# Substitutions in a nanobody designed against a DUF2288 protein

The target was a DUF2288 domain-containing protein from Cellvibrionales, and the sequence used may represent one domain of it. The site combined helices, strands and loops into a hydrophobic patch with polar edges.

Target sequence: MTDQQVSRQHNEGRQNEEQELIARLNGETAKIDWHDLQTHYAAGNVVGITPAADLIKVAIEFNRDNAAQIQQWLADGSLFEISDQQAQQWFNDNQQLWALVIPPFVLVQQVAQ

Starting nanobody (VHH): EVQLLESGGGEVQPGGSLRLSCAASGFMFNLYSMSWYRQAPGKQREWVSTITRGGSTDYAESVKGRFTISRDNAKNTLYLQMSSLRAEDTAVYYCAAALLGSDLVLLQYEDGLDYWGQGTLVTVKP

The two are predicted to dock like this:
């Protein structure tokens, strides 16, 4: 096996693993009522993601422990803390959210209207 | 504005107990690993304990079995329960935060810490 053939097989394996992770995270993502997340919110483990950001891309970088990327998203507001006021509004509105568990966090993103 | 505000320091007799608190604001506390450091008069600041964002803990050998680190993400607060205190524990205690999830060894070094508190004094009387 040539060095080029080994390198190409290695790159294809990495792309397949990333695609499998993306597919798994998509399959683990659920549309859920905010009402069902109250225990997680009360524990301080819910992280908000703006509708413009890619939930799966965010989950991947949490899984990779990519502090630099997470810090950029915190700075630009793509990730946010859900205030008590926002939580009450979502409760009152029976808000649906996309939710994905990356322990110990639950990542949530408002469903686009 | 980021703030880490330590409290709970004071004077105590040898063998006594204190509980330190560190109230955090201005950043998303639940995404950060949290550490306690201490600095005795005339000495370099030394690592005491870390709790990761996932809840794993580690301690300096000098405090193992006597100190317990914990966190409450709902209250954005870090704690250090100190018991069996000795004169050698006299120091200013600092809390510190880093946006890292898992490497307890790297978190023992000050270079990886993003935010620091102002400190609270613990005095164990001779």
């Amino acid at each position: 096996m040539t060095d080029q053939q080994v390198s190409r097989q290695h790159n294809e394996g990495r792309q397949n693993e990333e695609q499998e992770l993306i597919a798994r995270l998509n399959g683990e993502t659920a549309k859920i009522d905010w009402h069902d997340l109250q225990t997680h919110y009360a524990a301080g483990n819910v992280v908000g993601i703006t509708p413009a950001a890619d939930l799966i891309k965010v989950a991947i970088e949490f899984n990779r422990d990519n502090a630099a990327q997470i810090q950029q998203w915190l700075a630009d507001g793509s990730l946010f803390e859900i205030s008590d006021q926002q939580a009450q509004q979502w409760f009152n509105d029976n808000q649906q959210l996309w939710a994905l568990v990356i322990p110990p966090f639950v990542l949530v993103q408002q469903v686009a209207q | 504005e980021v703030q880490l505000l330590e409290s709970g320091g004071g004077e105590v007799q040898p063998g006594g107990s204190l509980r330190l608190s560190c109230a955090a604001s201005g950043f998303m506390f639940n995404l950060y690993s949290m550490s306690w450091y201490r600095q005795a008069p005339g000495k370099q600041r030394e690592w005491v304990s870390t709790i990761t964002r996932g809840g794993s803990t580690d301690y300096a050998e000098s405090v193992k079995g006597r100190f317990t680190i914990s966190r409450d993400n709902a209250k954005n607060t870090l704690y250090l329960q100190m018991s069996s205190l000795r004169a050698e524990d006299t120091a200013v205690y600092y809390c510190a935060a880093a946006l890292l999830g898992s490497d307890l060894v790297l978190l023992q070094y000050e270079d990886g810490l993003d935010y620091w508190g102002q400190g609270t004094l613990v005095t164990v009387k001779p």

On the target, the patch included helical Phe62, Ala67, Ile70 and Leu74, along with strand residues Val47 and Phe105. Loops contributed the backbone of Gly44 and the acidic side chains of Asp65 and Glu81.

Every structure and outcome here came from computation, and none was measured. Numbering runs sequentially along each chain rather than following an antibody scheme. Each trial made substitutions in the parent sequence, meaning the best nanobody so far.

## Trial 1: Leu99Trp and Ser102Arg

In the binder's CDR3, Leu99 lay against target Ala67, Ile70, Gln71 and Leu74, while Ser102 hydrogen-bonded to target Asp65 through backbone and side chain. Given Leu99Trp and Ser102Arg, the model expected diminished binding, and the parent sequence stayed.

The variant could not be placed reliably. Tryptophan may have been too bulky for the helix face that leucine covered, although neither substitution was tested alone.

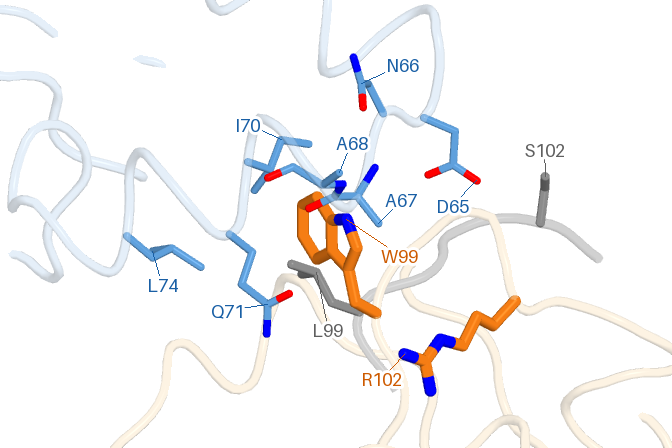
Leu99Trp and Ser102Arg laid onto the parent's pose near target Asp65, Ile70 and Leu74, with old side chains gray, new ones orange and target residues blue. Here and below, any dashes link polar atoms that lie close in one sampled model; the text follows the consensus of the predictions, so the two can differ.

## Trial 2: Leu31Pro and Tyr115Met

CDR1 Leu31 touched target Phe62, Leu74 and Phe105, whereas CDR3 Tyr115 had no lasting contact. For Leu31Pro with Tyr115Met, the predicted binding verdict was unfavorable, and both were dropped.

No dependable complex emerged. Proline restricts the backbone and lacks an amide hydrogen, so it may have distorted CDR1 over the hydrophobic patch.

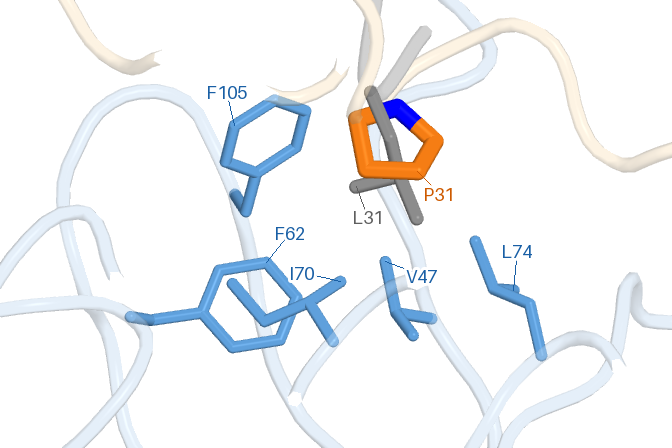
Leu31Pro beside target Phe62, Leu74 and Phe105.

## Trial 3: Gly101Asp and Gln108Arg

In CDR3, the Gly101 backbone hydrogen-bonded to target Asp65, and Gln108 had no regular partner on the target. The model said Gly101Asp with Gln108Arg left the interface about as strong, so the parent sequence stood.

Asp101 kept the backbone bond but put a negative charge near target Asp65, and binder Ser102 lost its side-chain bond there. Arg108 made no persistent contact. Position 101 apparently had room for a side chain, even a poorly matched one.

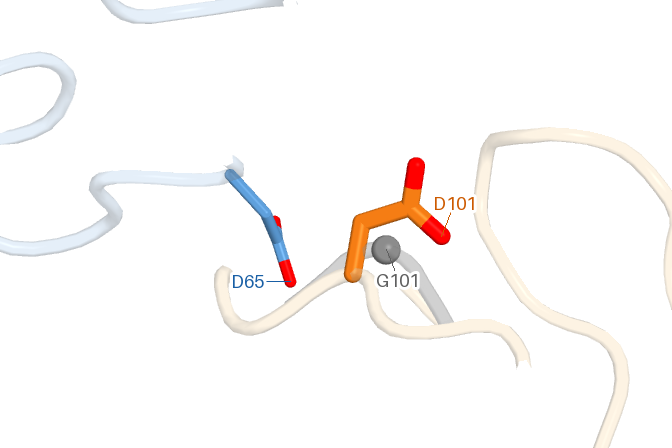
Gly101Asp beside target Asp65.

## Trial 4: Leu31Val, Arg53His and Gly101Asp

Binder Leu31 touched target Phe62, Leu74 and Phe105. CDR2 Arg53 leaned on target Phe105 and formed a salt bridge with Asp65, which also bonded to the binder's Gly101 backbone. For the Leu31Val, Arg53His and Gly101Asp variant, binding was expected to be stronger than the parent's, and it became the parent sequence.

Val31 kept the phenylalanines but lost Leu74. His53 stayed on Phe105 and hydrogen-bonded to Asp65, while Asp101 sat near that like charge without its backbone bond. Binder Leu100 gained contact with target Phe62. Better seating of CDR3 may have helped, but these mixed changes did not clearly explain the gain.

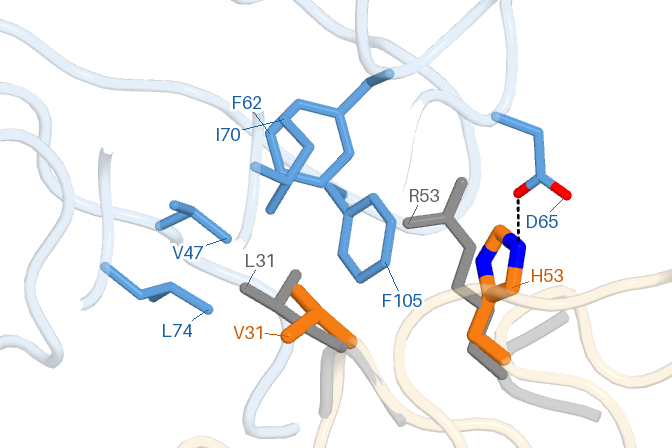
Leu31Val and Arg53His near target Phe62, Asp65 and Phe105.

## Trial 5: Leu99Tyr and Asp101Asn

Binder Leu99 covered the target helix from Ala67 to Leu74, and binder Asp101 sat near target Asp65. Given Leu99Tyr and Asp101Asn, the model expected greatly diminished binding. Neither was kept.

The binding geometry was uncertain. Asparagine should have relieved charge repulsion, which made the large, rigid tyrosine the likelier cause.

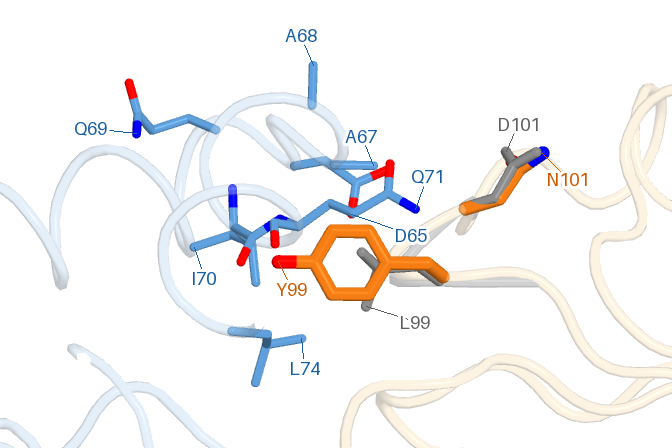
Leu99Tyr and Asp101Asn laid onto the parent's pose near target Asp65, Ile70 and Gln71.

## Trial 6: Met28Leu, Asn30His and Leu99Tyr

In CDR1, Met28 rested on target Leu74, Phe80 and Glu81, while Asn30 bonded to the target's Gly44 backbone and touched Phe105. Binder Leu99 lay along the target helix. For Met28Leu, Asn30His and Leu99Tyr, the computed binding verdict was strongly unfavorable, and the parent sequence remained.

The model found no convincing arrangement. Tyr99 was again a suspect, which left the effects of the CDR1 substitutions unresolved.

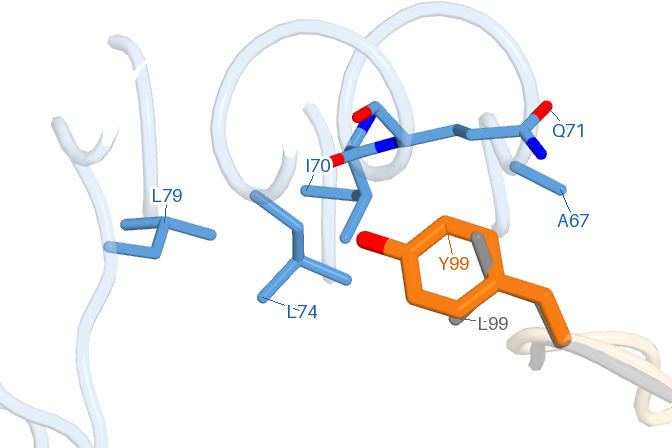
Leu99Tyr laid onto the parent's pose near target Ala67, Ile70, Gln71 and Leu74.

## Trial 7: Met28Tyr and Asn30Leu

Binder Met28 contacted target Leu74, Phe80 and Glu81, and binder Asn30 met target Gly44 and Phe105. The model said Met28Tyr with Asn30Leu greatly weakened the interface, so both were discarded.

New contacts could not be assigned. Leucine's side chain cannot hydrogen-bond, and tyrosine lacks methionine's flexibility, so either could have unseated CDR1 even with Leu99 intact.

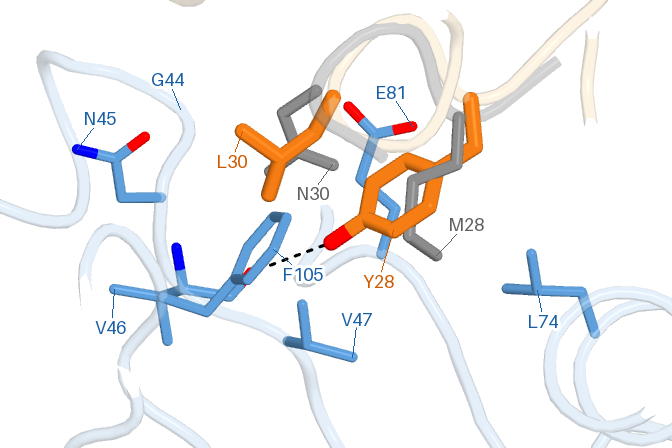
Met28Tyr and Asn30Leu near target Gly44, Leu74 and Glu81.

## Trial 8: Met28Asn, Leu99Tyr and Ser102Phe

Binder Met28 and Leu99 both touched target Leu74, and the binder's Ser102 backbone bonded to target Asp65. For the Met28Asn, Leu99Tyr and Ser102Phe variant, expected binding was far weaker than that of the parent sequence, which stayed.

No trustworthy pose resulted. A short polar residue at 28 and an aromatic ring at 99 plausibly disrupted the packing around Leu74, though Phe102 may also have contributed.

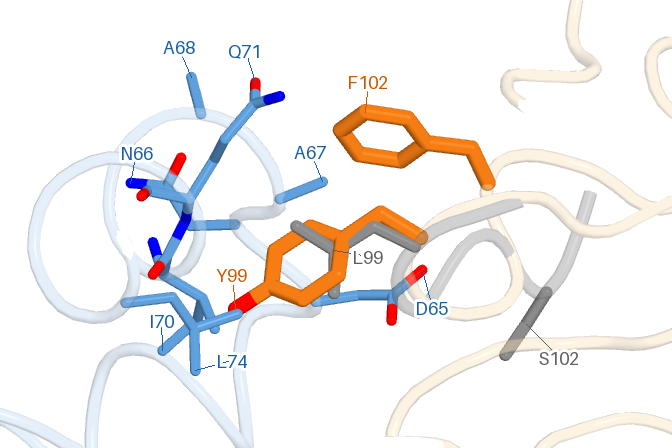
Leu99Tyr and Ser102Phe laid onto the parent's pose near target Asp65, Ala67 and Leu74.

## Trial 9: Asn30Arg and Ser102Lys

Binder Asn30 bonded to target Gly44 and touched Phe105, while binder Ser102 held target Asp65 through its own backbone. Given Asn30Arg and Ser102Lys, the model expected essentially unaltered binding, and neither was carried forward.

Arg30 kept the Gly44 bond, lay against target Gly44, Asn45 and Val47, and formed a salt bridge with Glu81, but left Phe105. Lys102 retained the backbone bond. The new bridge may have been offset by that lost packing or by the cost of ordering long side chains.

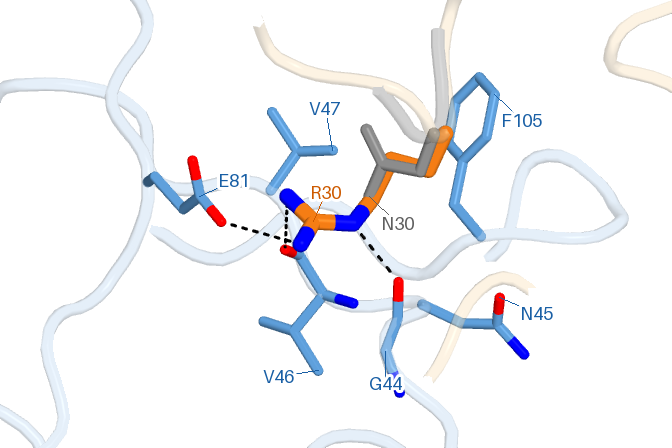
Asn30Arg near target Gly44, Val47, Glu81 and Phe105.

## Trial 10: Gly54Asn and Ser102Glu

CDR2 Gly54 grazed target Pro104, and the binder's Ser102 backbone bonded to target Asp65. For Gly54Asn with Ser102Glu, the predicted binding verdict was unfavorable. The parent sequence was retained.

The complex was too uncertain to read. With Asp101 already in the binder, Glu102 may have concentrated too much negative charge beside target Asp65.

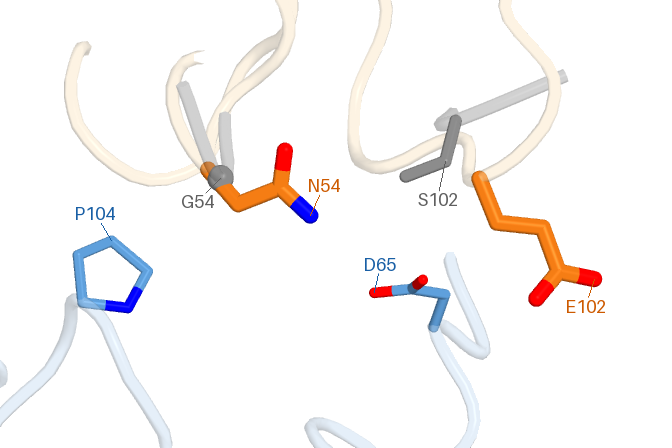
Ser102Glu and Gly54Asn with target Asp65 and Pro104.

## Trial 11: Leu100Glu and Ser102Tyr

Binder Leu100 nestled among target Phe62, Asp65, Ala67 and Ile70, near binder Ser102's backbone bond to Asp65. The model said Leu100Glu with Ser102Tyr weakened the interface severely, and both were rejected.

The nanobody had no well-defined placement. Burying a carboxylate among hydrophobic groups and beside another acid is costly, so Glu100 was a plausible cause, though not an isolated one.

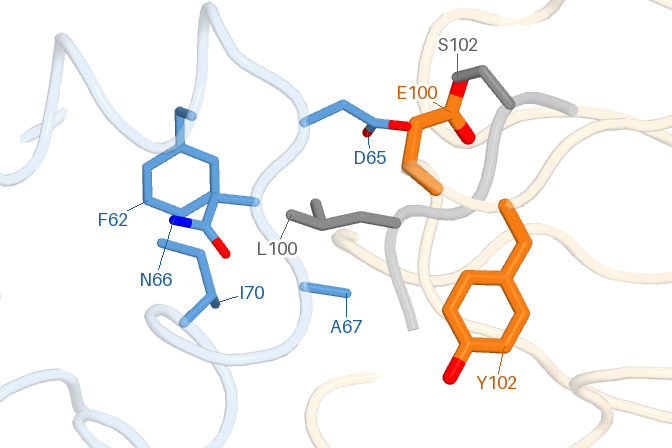
Leu100Glu and Ser102Tyr laid onto the parent's pose near target Phe62, Asp65 and Ile70.

## Trial 12: Asn30Lys and Asp111Glu

Binder Asn30 contacted the target's Gly44 backbone and Phe105, while CDR3 Asp111 had no consistent contact. For the Asn30Lys and Asp111Glu variant, binding was expected to be stronger than the parent's. Both entered the parent sequence.

Lys30 hydrogen-bonded to the target backbone at Gly44 and Val46, packed against Gly44, Asn45, Val47 and Phe105, and formed a salt bridge with Glu81. Its amine suited the carbonyls and acid, while its carbon chain offered nonpolar surface. Since Glu111 did not engage the target steadily, lysine was the likelier contributor.

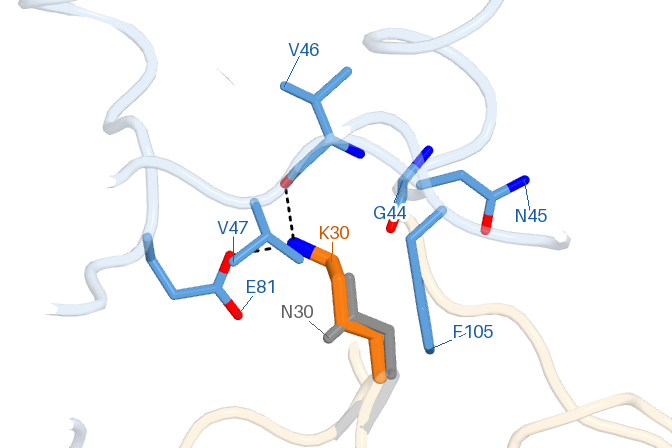
Asn30Lys near target Gly44, Val46, Glu81 and Phe105.

## Trial 13: Met28Ile and Lys30Ala

Binder Met28 now touched target Val47, Leu74, Leu79, Phe80 and Glu81, and binder Lys30 bonded to target Gly44, Val46 and Glu81. Given Met28Ile and Lys30Ala, the model expected sharply diminished binding, so the parent sequence stayed.

No reliable structure was obtained. Alanine could not replace lysine's polar bonds, and β-branched isoleucine may have lacked methionine's reach.

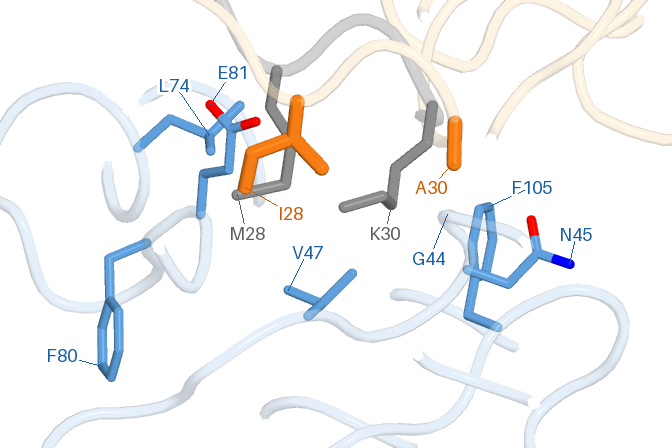
Met28Ile and Lys30Ala near target Gly44, Val47, Phe80 and Glu81.

## Trial 14: Val31Trp and Leu99Val

Binder Val31 touched target Phe62 and Phe105, while binder Leu99 covered the target helix. For Val31Trp with Leu99Val, the modelled binding verdict was strongly unfavorable, and neither was adopted.

The pose was unresolved. Tryptophan may have crowded the hydrophobic patch, while valine may have been too short to span the helix face.

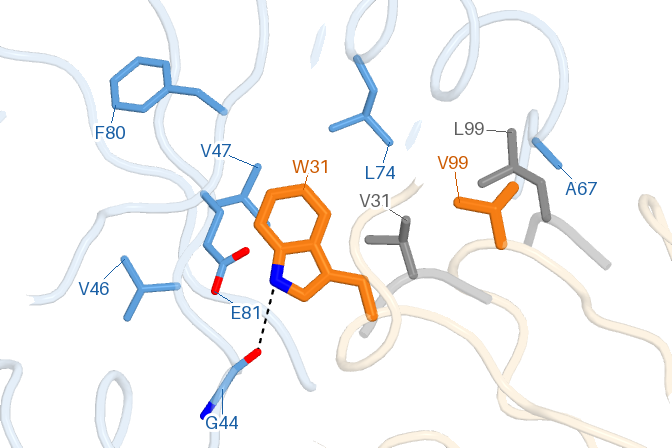
Val31Trp and Leu99Val near target Val47, Ala67 and Leu74.

## Trial 15: Val31Leu and His53Pro

Binder Val31 lay against target Phe62 and Phe105, and binder His53 by now only brushed target Asp65, Pro104 and Phe105. The model said Val31Leu with His53Pro strengthened the interface, and this variant became the parent sequence.

The restored Leu31 reached target Leu74 again, and Pro53 packed against Phe105. Binder Lys30 lost its Phe105 contact, and hydrogen bonds from binder Asn73 to target Asn45 and from binder Ser102 to target Asp65 disappeared. Closer hydrophobic packing presumably outweighed those losses.

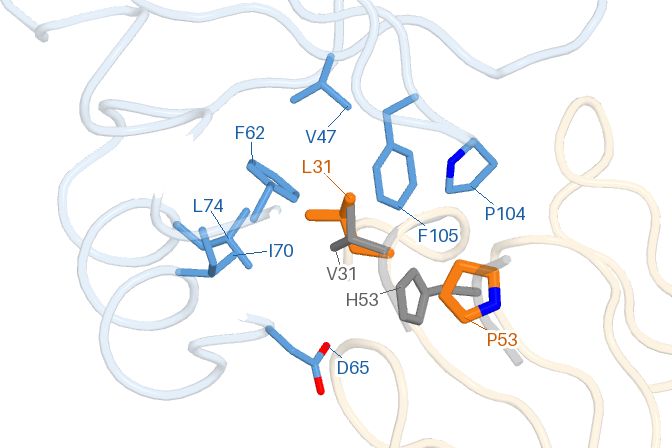
Val31Leu and His53Pro near target Phe62, Leu74 and Phe105.

## Trial 16: Gly54Phe and Asp101Arg

Binder Gly54 scarcely reached target Pro104, and binder Asp101 made a backbone bond to target Asp65 despite their like charges. For the Gly54Phe and Asp101Arg variant, predicted binding was stronger than the parent's. Both were carried forward.

Phe54 settled against target Phe105, and Arg101 kept the backbone bond without forming a salt bridge. Binder Lys30 regained Phe105 and Asn73 regained its bond to target Asn45, while the binder's framework Ala74 formed a backbone-to-backbone bond with target Ala43. Binder Met28 lost target Val47. Aromatic packing and relief of repulsion could each have helped.

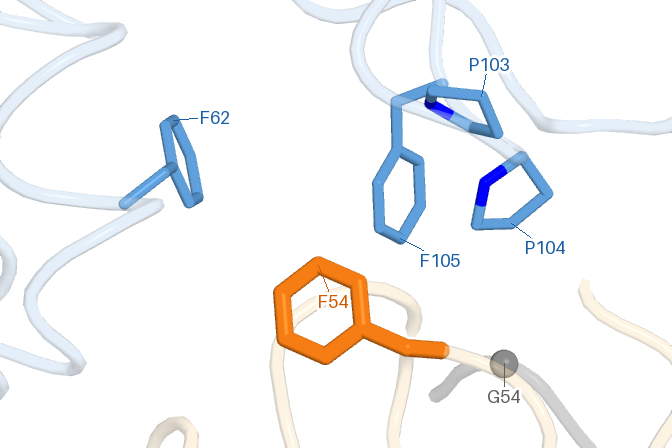
Gly54Phe near target Phe62, Pro103, Pro104 and Phe105.

## Trial 17: Lys30Ser, Phe54Gly and Ser102Pro

Binder Lys30 bonded to target Gly44, Val46 and Glu81, Phe54 covered target Phe105, and Ser102 bonded to target Asp65. Given Lys30Ser, Phe54Gly and Ser102Pro, the model expected diminished binding, leaving the parent sequence in place.

Ser30 kept only the Gly44 bond, Gly54 skimmed target Pro104, and Pro102 made no lasting contact. The framework lost its hold on target Ala43 and its packing against Gly44. Binder Arg101 gained a salt bridge with Asp65, apparently too little to compensate.

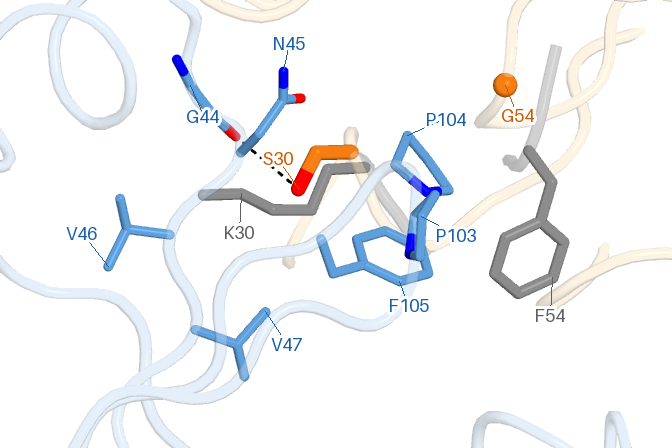
Lys30Ser and Phe54Gly near target Gly44, Val46, Pro104 and Phe105.

## Trial 18: Phe54Ile and Leu100Trp

Binder Phe54 rested on target Phe105, and binder Leu100 sat among target Phe62, Asp65, Ala67 and Ile70. For Phe54Ile with Leu100Trp, the predicted binding verdict was unfavorable, and neither was kept.

Ile54 touched target Pro104 instead. Trp100 traded Ala67 for Phe105 and hydrogen-bonded to Asp65, but binder Leu99 lost Ala67, and Arg101 and Ser102 lost their backbone bonds to Asp65. The large indole seemed to gain its contacts by displacing its CDR3 neighbors.

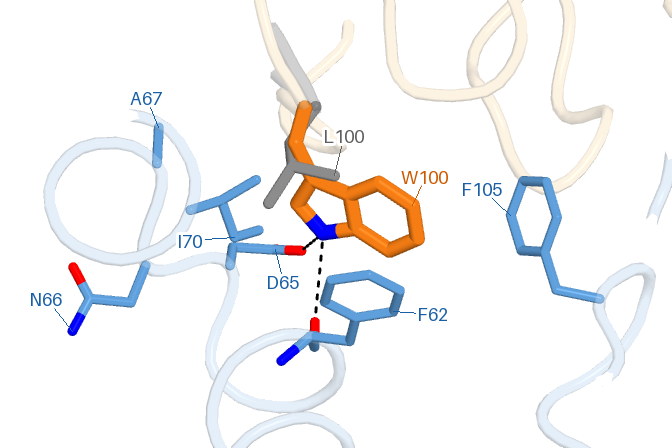
Leu100Trp near target Phe62, Asp65, Ile70 and Phe105.

## Trial 19: Met28Ile, Pro53Val and Leu99His

Binder Met28 touched target Leu74, Phe80 and Glu81, binder Pro53 met target Phe105, and Leu99 lay along the target helix. The model said Met28Ile, Pro53Val and Leu99His greatly weakened the interface. The parent sequence stood.

No credible placement emerged. Polar histidine and branched isoleucine may both have fitted poorly around target Leu74, though valine's effect could not be separated.

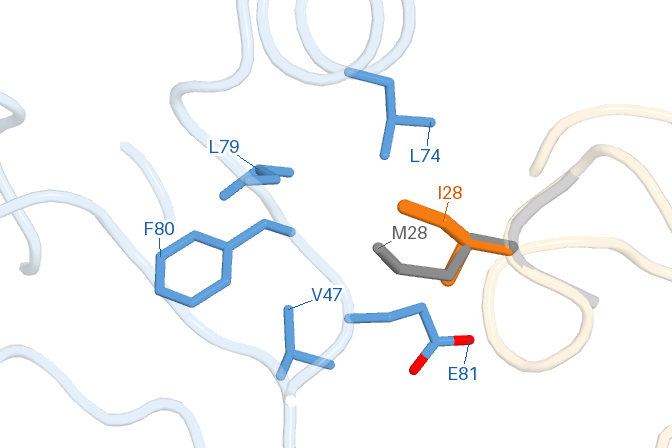
Met28Ile laid onto the parent's pose near target Leu74, Phe80 and Glu81.

## The final design and what the target wanted

The best design came from trial 16. It had a confidently modelled interface and far better predicted binding than the start, from which it differed by Asn30Lys, Arg53Pro, Gly54Phe, Gly101Arg and Asp111Glu.

Final sequence: EVQLLESGGGEVQPGGSLRLSCAASGFMFKLYSMSWYRQAPGKQREWVSTITPFGSTDYAESVKGRFTISRDNAKNTLYLQMSSLRAEDTAVYYCAAALLRSDLVLLQYEEGLDYWGQGTLVTVKP

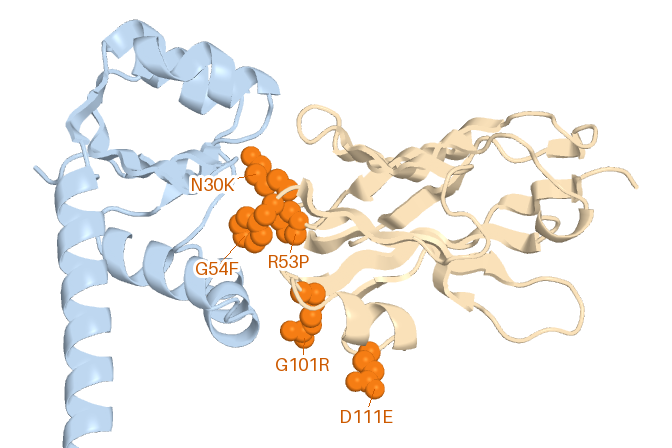
The whole final complex, with the target pale blue, the binder pale orange and side chains that differ from the start as orange spheres.

The predictions favored a core of medium-sized nonpolar side chains, with binder Met28, Leu31 and Leu99 around target Leu74, and binder Leu100 against target Phe62 and Ile70. Valine was also tolerated at 31. In CDR2, proline at 53 and phenylalanine at 54 extended the packing over target Phe105.

At the edges, the predictions favored lysine at binder position 30, reaching target Glu81 and the Gly44 and Val46 backbone, supported by framework Asn73 and Ala74. Binder positions 101 and 102 held target Asp65 mainly through their backbones and accepted several side chains, with arginine and serine in the best design.

Because substitutions always came in groups, single-position preferences remain inferences. With that caution, the predictions argued against replacing binder Met28 or Leu99, and against proline or tryptophan at 31, small or nonpolar residues at 30, glutamate or tryptophan at 100, and glutamate, proline or aromatic residues at 102.